An antibody Fv against a DUF1310 family protein

The target was a DUF1310 family protein from Carnobacteriaceae.

Target sequence: MKKIIKYATALSTIVLAGTAYQYKKQLDKQHLCDTILSNAKTDSRLQGHVVGSFINMTKEYSDVFDMNVFVGGVTTTQYTYDFVADAQTGALLALHQQIRL

Starting Fv, numbered sequentially along each chain: VH: EVQLQQSGPELVKPGASVKISCKTSGYTFTSYYMYWVKQSLGKSLEWIGGNNAGNGDTTYKQFFKGKATLTVDKSSSTAYMELRSLTSEDSAVYYCARGILFYKGVMGFWGQGTSVTVSS VL: DIVMTQSQKFMSTSVGDRVSVTCKSSQNVLDNVAWYQQKPGQSPKALIYSASDRFSGVPDHFTGSGSGTDFTLTISNVQSADLAEYFCQQTNINQSTFGGGTKLEIK

Structure prediction before any mutation:
């Protein structure tokens, strides 16, 4: 009885620790992406007033930057901007102005 | 490595339809736009349109609306372009070309091309 | 529609020369221009994006320049392998357009 309870308690602790780790990892990613988006929306290179924005929460390998990145966009009253950020640090790697048609 | 493998040459009669496939590998299919480009003999490259399989965005150049239909099959990572009501003016090499992350309208990787010949 | 004009349809040069391929847009496109190389019998290959940035693996004797309406692809120290047609593109994802192309011949 005590030996079985000890093993069951240890397994439950490992499962809870794994679940807590995955939950914290998801929160950290969401916080990083929120920070990236906030930094992009307030970047001094933007022209016009921000009217929309997005960030793709799925990181992807970029051939151009040779690293995993988060990508997103900011739309202002004047232009559409694309941005890319380092998926590990959140550093804004580029902000590229697009013409609006 | 990124690969775009297009279906083979098509010899078809006026009024027919053709469906060109572009099978992809070496990247996440749903993260990129796939563009289609026409190249007629003695003419430049013509942008036909593009599709992002991940979000369903599809755009066509006005001239190609009603002529071309862009679809995807996510399970096979394959993009398709159907050309309908073919005429001799549709005889060309057609390319699929994958966009790049970030500079989305830029065509970083190209298929080998599919020759379509419309003859009576 | 934004028209991209490459005024020189053909150019002839010698190995070792410096040549410039020009491209003019009908309206301001900022730096939203790419350049492509198409060798005889091959698919186009991307050279330049954002007017001046080289793709990985593109030799540094290809240089893109310009902004607004006037764009240039410069080929320094031309090599026989540079025999190709060169196209500019304005890269808007909703309606992109290509230039008419410039065929470079090497004597």
């Amino acid at each position: 009885m005590k030996k079985i309870i000890k093993y069951a308690t240890a397994l439950s602790t490992i499962v809870l620790a794994g679940t807590a780790y995955q939950y914290k990892k998801q929160l950290d990613k969401q916080h990083l992406c929120d920070t990236i988006l906030s930094n992009a929306k307030t970047d001094s290179r933007l022209q016009g007033h921000v009217v929309g924005s997005f960030i793709n929460m799925t990181k992807e390998y970029s051939d151009v930057f040779d690293m995993n990145v988060f990508v997103g966009g900011v739309t202002t009253t004047q232009y559409t901007y694309d941005f890319v950020a380092d998926a590990q640090t959140g550093a804004l790697l580029a902000l590229h102005q697009q013409i609006r048609l | 490595e990124v690969q775009l493998q297009q279906s083979g040459p098509e010899l078809v009669k006026p009024g027919a339809s053709v469906k060109i496939s572009c099978k992809t590998s070496g990247y996440t299919f749903t993260s990129y736009y796939m563009y289609w480009v026409k190249q007629s003999l003695g003419k430049s490259l013509e942008w036909i349109g593009g599709n992002n399989a991940g979000n369903g965005d599809t755009t066509y150049k006005q001239f190609f609306k009603g002529k071309a239909t862009l679809t995807v099959d996510k399970s096979s990572s394959t993009a398709y372009m159907e050309l309908r009501s073919l005429t001799s003016e549709d005889s060309a090499v057609y390319y699929c070309a994958r966009g790049i992350l970030f500079y989305k309208g830029v065509m970083g990787f190209w298929g080998q091309g599919t020759s379509v010949t419309v003859s009576s | 529609d934004i028209v991209m004009t490459q005024s020189q349809k053909f150019m002839s040069t010698s190995v070792g020369d410096r040549v410039s391929v020009t491209c003019k847009s009908s309206q301001n496109v900022l730096d939203n221009v790419a350049w492509y190389q198409q060798k005889p019998g091959q698919s186009p290959k991307a050279l330049i994006y954002s007017a001046s940035d080289r793709f990985s693996g593109v030799p540094d004797h290809f240089t893109g320049s310009g902004s607004g309406t006037d764009f240039t692809l410069t080929i320094s120290n031309v090599q026989s392998a540079d025999l190709a047609e060169y196209f500019c593109q304005q890269t808007n994802i909703n309606q992109s357009t290509f230039g008419g192309g410039t065929k470079l011949e090497i004597k």

Nothing was measured at the bench; every structure and every effect on binding was a computed prediction.

Mutant 1. The heavy p.Tyr103Phe substitution, in CDR-H3, reduced predicted affinity. Both rings rested against target His96, so the contacts did not explain why removing the hydroxyl was costly. The starting design remained the current lead.

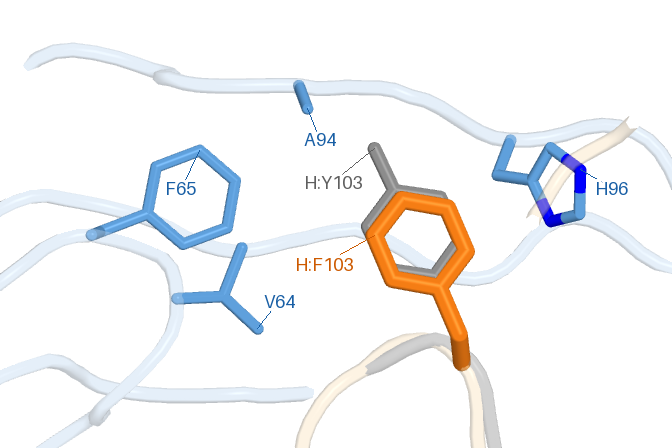
Heavy p.Tyr103Phe, with the old side chain in gray, the new one in orange, and target Val64, Phe65, Ala94 and His96 in blue. Dashes in these pictures mark polar contacts in a single prediction; the text follows the consensus of the predictions, so the two can differ.

Mutant 2. The binding prediction for heavy p.Gly108Arg, in CDR-H3, was essentially no change. Neither glycine nor arginine held a steady contact with the target. Light Gln95 gained packing against target Leu101 without evident benefit, and the mutation was not carried forward.

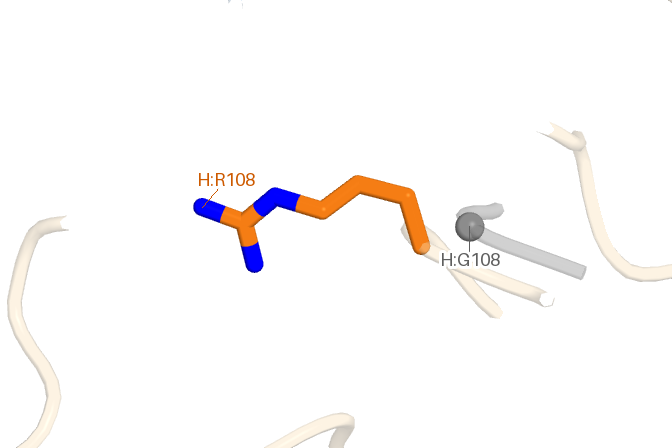
Heavy p.Gly108Arg, with no target residue near enough to be drawn.

Mutant 3. Light p.Ser50Gln, in CDR-L2, was flagged for a large fall in predicted affinity. Serine had only grazed target His96, yet the mutant could not be placed reliably on the target. The longer side chain may have lacked room.

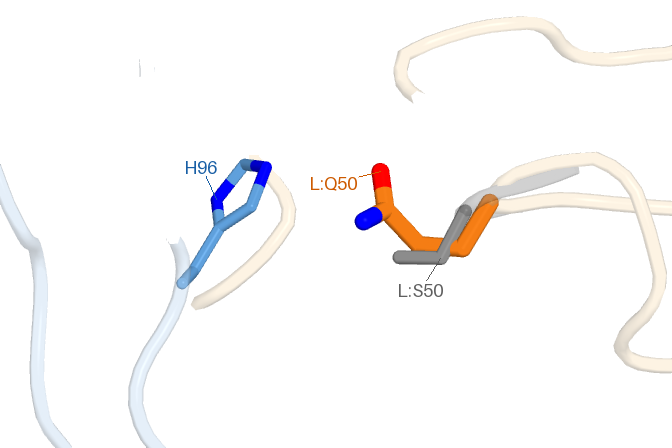
Light p.Ser50Gln beside target His96.

Mutant 4. The light p.Asn32Asp variant, in CDR-L1, was dropped, being predicted to bind far worse. Asparagine had hydrogen-bonded to the backbone of target Gln97 and Ile99 and lain against target Gln98; aspartate gave no dependable binding arrangement. An amide can both donate and accept hydrogen bonds, whereas a carboxylate only accepts, so the lost donor or the added charge probably disrupted this backbone recognition.

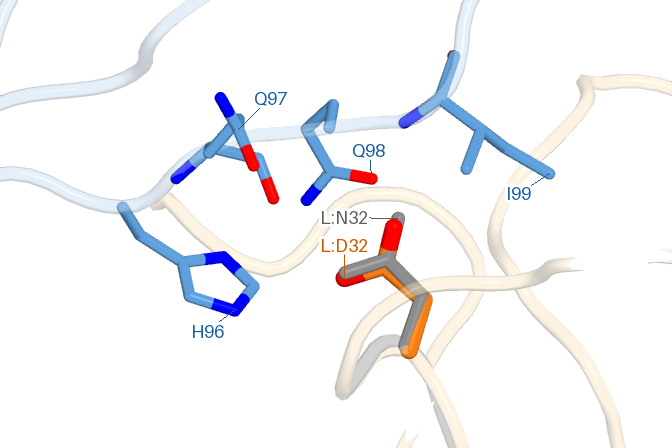
Light p.Asn32Asp laid onto the earlier design's pose, with target His96, Gln97, Gln98 and Ile99.

Mutant 5. The light p.Asp31Tyr substitution, in CDR-L1, greatly reduced predicted affinity. Aspartate had hydrogen-bonded to target His96, and with tyrosine the structure of the complex became uncertain. A bulky ring presumably could not stand in for the short polar group.

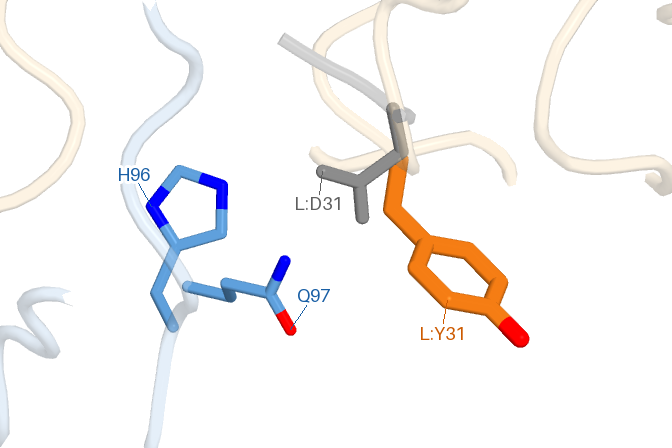
Light p.Asp31Tyr with target His96 and Gln97.

Mutant 6. The binding prediction for heavy p.Tyr103Asn, in CDR-H3, was a large gain. Where tyrosine had simply leaned on target His96, asparagine kept the packing and added a hydrogen bond. Heavy Ile100 and Phe102 also gained contact with target Val64, and light Asn32 now packed against target Ile99. In exchange, heavy Phe102 lost its packing with target Asp82 and Phe83, as did heavy Ser31 with target Glu60. Since phenylalanine had fared worse than tyrosine, the position appeared to favor polarity, and a smaller residue may also have let the loop settle differently. This mutant became the current lead.

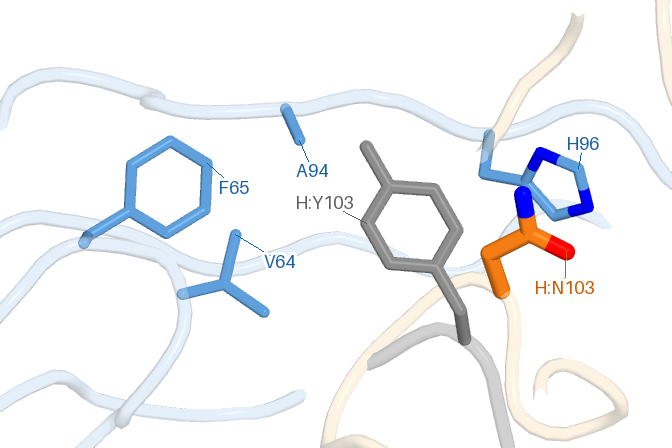
Heavy p.Tyr103Asn with target Val64, Phe65, Ala94 and His96.

Mutant 7. Predicted affinity went down with heavy p.Ser31Asn, in CDR-H1. In the current lead, serine hydrogen-bonded to target Glu60. Asparagine preserved that bond and added packing against the same residue, so the contacts left the loss unexplained. Serine was retained.

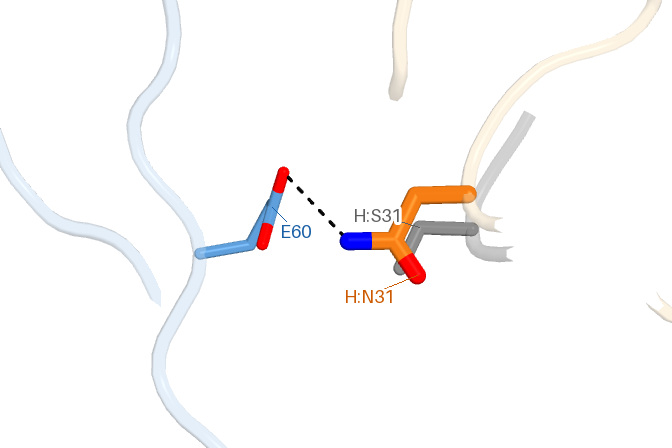
Heavy p.Ser31Asn beside target Glu60.

Mutant 8. The heavy p.Leu101Val variant, in CDR-H3, was discarded, with far weaker predicted binding. Like leucine, valine lay against the target strand residues Ser62 and Val71. However, the adjacent heavy Phe102 lost contact with target Val64, while light Ser50 gained a hydrogen bond to target His96. The shorter, beta-branched side chain may have shifted the loop at its neighbor's expense.

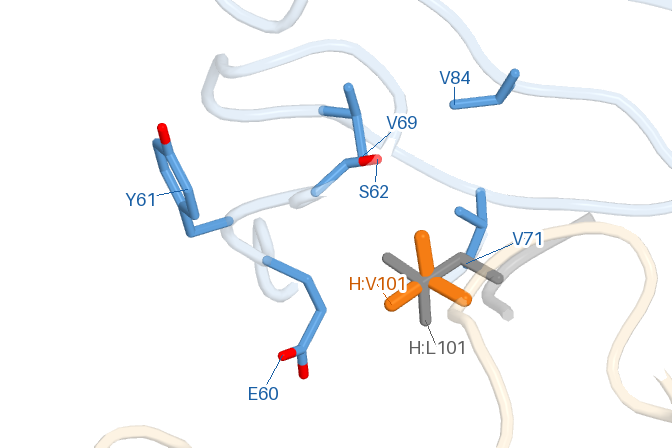
Heavy p.Leu101Val with target Glu60, Tyr61, Ser62, Val69, Val71 and Val84.

Mutant 9. The heavy p.Lys104Ser substitution, in CDR-H3, sharply reduced predicted affinity. Lysine had made only glancing contact with target Asp82, and serine brushed both that residue and target Gln98. Light Asn32 lost its packing with target Ile99, although heavy Phe102 and light Asp31 gained contacts with target His96, and light Leu30 with target Gln98. These changes did not readily explain so large a loss; removing a positive charge near the acidic Asp82 was a plausible cause. Lysine stayed.

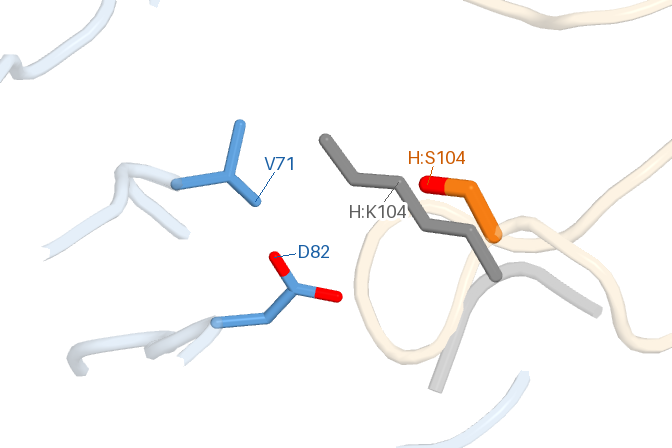
Heavy p.Lys104Ser with target Val71 and Asp82.

Mutant 10. The binding prediction for heavy p.Arg98Pro, at the base of CDR-H3, was a large loss. Arginine had formed a salt bridge with target Asp63, and the mutant yielded no trustworthy complex. Proline both removes the charge and restricts the backbone, and either effect could have been responsible.

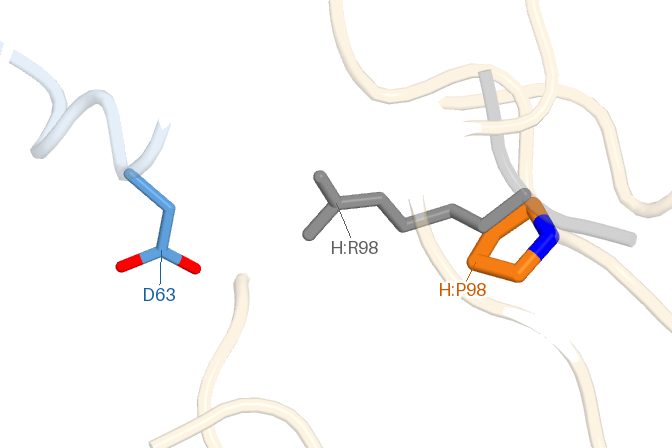
Heavy p.Arg98Pro beside target Asp63.

Mutant 11. Heavy p.Phe102His, in CDR-H3, was flagged for lower predicted affinity. Histidine touched the same target residues as phenylalanine, namely Val64, Phe65, Val84 and Ala94, and light Leu30 gained contact with target Tyr79. The imidazole apparently fitted this hydrophobic patch in shape but was too polar to suit it as well.

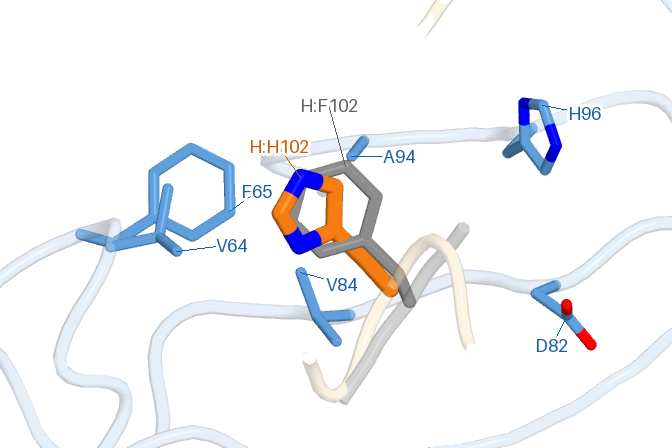
Heavy p.Phe102His with target Val64, Phe65, Asp82, Val84, Ala94 and His96.

Mutant 12. The light p.Gln95Ile variant, in CDR-L3, brought neither a clear gain nor a clear loss in predicted binding. Both side chains only skimmed target Leu101, probably too lightly for added hydrophobicity to matter. The current lead was unchanged.

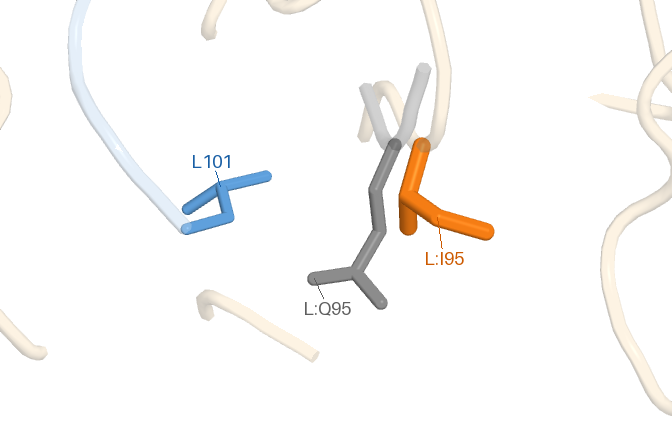
Light p.Gln95Ile beside target Leu101.

Mutant 13. The heavy p.Phe102Arg substitution greatly reduced predicted affinity. Phenylalanine had nestled among target Val64, Phe65, Val84 and Ala94, whereas arginine left the binding mode unresolved. Together with the histidine mutant, this suggested a patch that tolerated a polar ring poorly and a flexible, charged side chain still less.

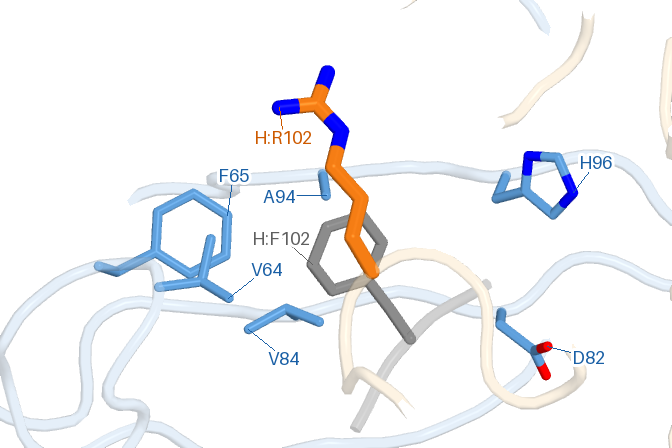
Heavy p.Phe102Arg with target Val64, Phe65, Asp82, Val84, Ala94 and His96.

Mutant 14. The binding prediction for heavy p.Leu101Met was a loss. Methionine kept leucine's contact with target Val71 but reached target Glu60 in place of Ser62. Light Asn92 gained a hydrogen bond to the backbone of target Ile99, while light Asn32 stopped packing against that residue. With valine also having fallen short, the site seemed to depend on leucine's shape rather than on hydrophobicity alone.

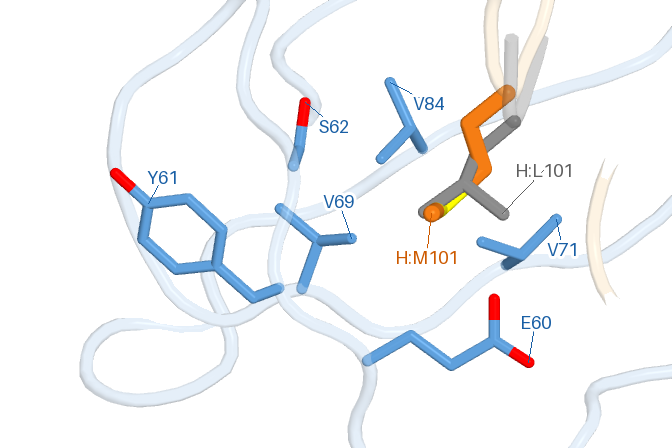
Heavy p.Leu101Met with target Glu60, Tyr61, Ser62, Val69, Val71 and Val84.

Mutant 15. Predicted affinity went up with heavy p.Gly108Arg, now made in the presence of heavy Asn103. Glycine had no lasting target contact, while arginine just reached target Asp63. Attraction to that acidic residue may have helped, although no salt bridge appeared between them. The same mutation had been neutral in the starting design, so its value apparently depended on the change at heavy position 103. This mutant became the current lead.

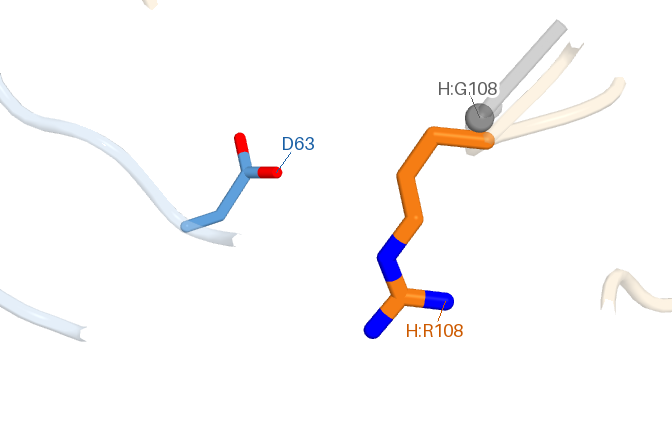
Heavy p.Gly108Arg beside target Asp63.

The best design overall carried heavy p.Tyr103Asn and heavy p.Gly108Arg, with the light chain unchanged. It was predicted to bind far better than the starting Fv, and its interface was modelled with confidence.

Final Fv: VH: EVQLQQSGPELVKPGASVKISCKTSGYTFTSYYMYWVKQSLGKSLEWIGGNNAGNGDTTYKQFFKGKATLTVDKSSSTAYMELRSLTSEDSAVYYCARGILFNKGVMRFWGQGTSVTVSS VL: DIVMTQSQKFMSTSVGDRVSVTCKSSQNVLDNVAWYQQKPGQSPKALIYSASDRFSGVPDHFTGSGSGTDFTLTISNVQSADLAEYFCQQTNINQSTFGGGTKLEIK

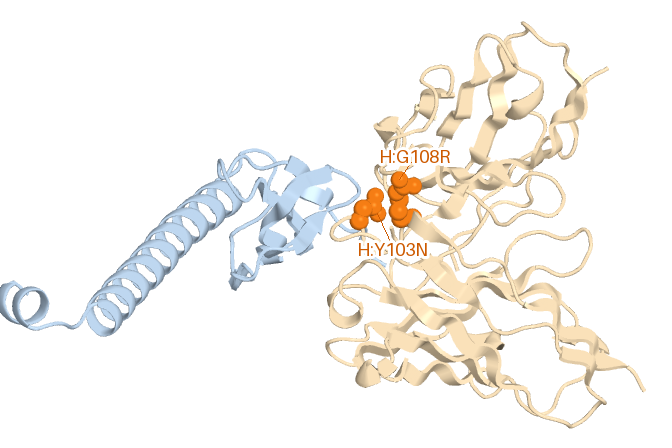
The whole final complex, with the target in pale blue, the binder in pale orange, and the side chains that differ from the start as orange spheres.

The predictions favored an interface built around CDR-H3. Its nonpolar core was heavy Phe102 on the patch formed by target Val64, Phe65, Val84 and Ala94, with heavy Leu101 against target Ser62 and Val71. Heavy Ile100 and light Tyr49 and Phe55 added packing around target Val64. Heavy position 103 did best with a small amide able to hydrogen-bond to target His96. Positive side chains suited the surrounding acids: in the final model, heavy Arg98 and Lys104 formed salt bridges with target Asp63 and Asp82, respectively, and heavy Arg108 lay near Asp63.

On the flanks, heavy Ser31 and Tyr32 hydrogen-bonded to target Glu60 and the backbone of target Tyr61, respectively. The light chain held the target's C-terminal segment, with the amide of light Asn32 bonding to its backbone and light Ile2, Val29, Leu30 and Asn92 packing along it.

The predictions disfavored polar or charged replacements for heavy Phe102, other hydrophobic shapes at heavy position 101, aromatic rings at heavy position 103, and removal of heavy Arg98 or Lys104. They also argued against a carboxylate at light position 32 and against the larger side chains tried at heavy position 31 and light positions 31 and 50.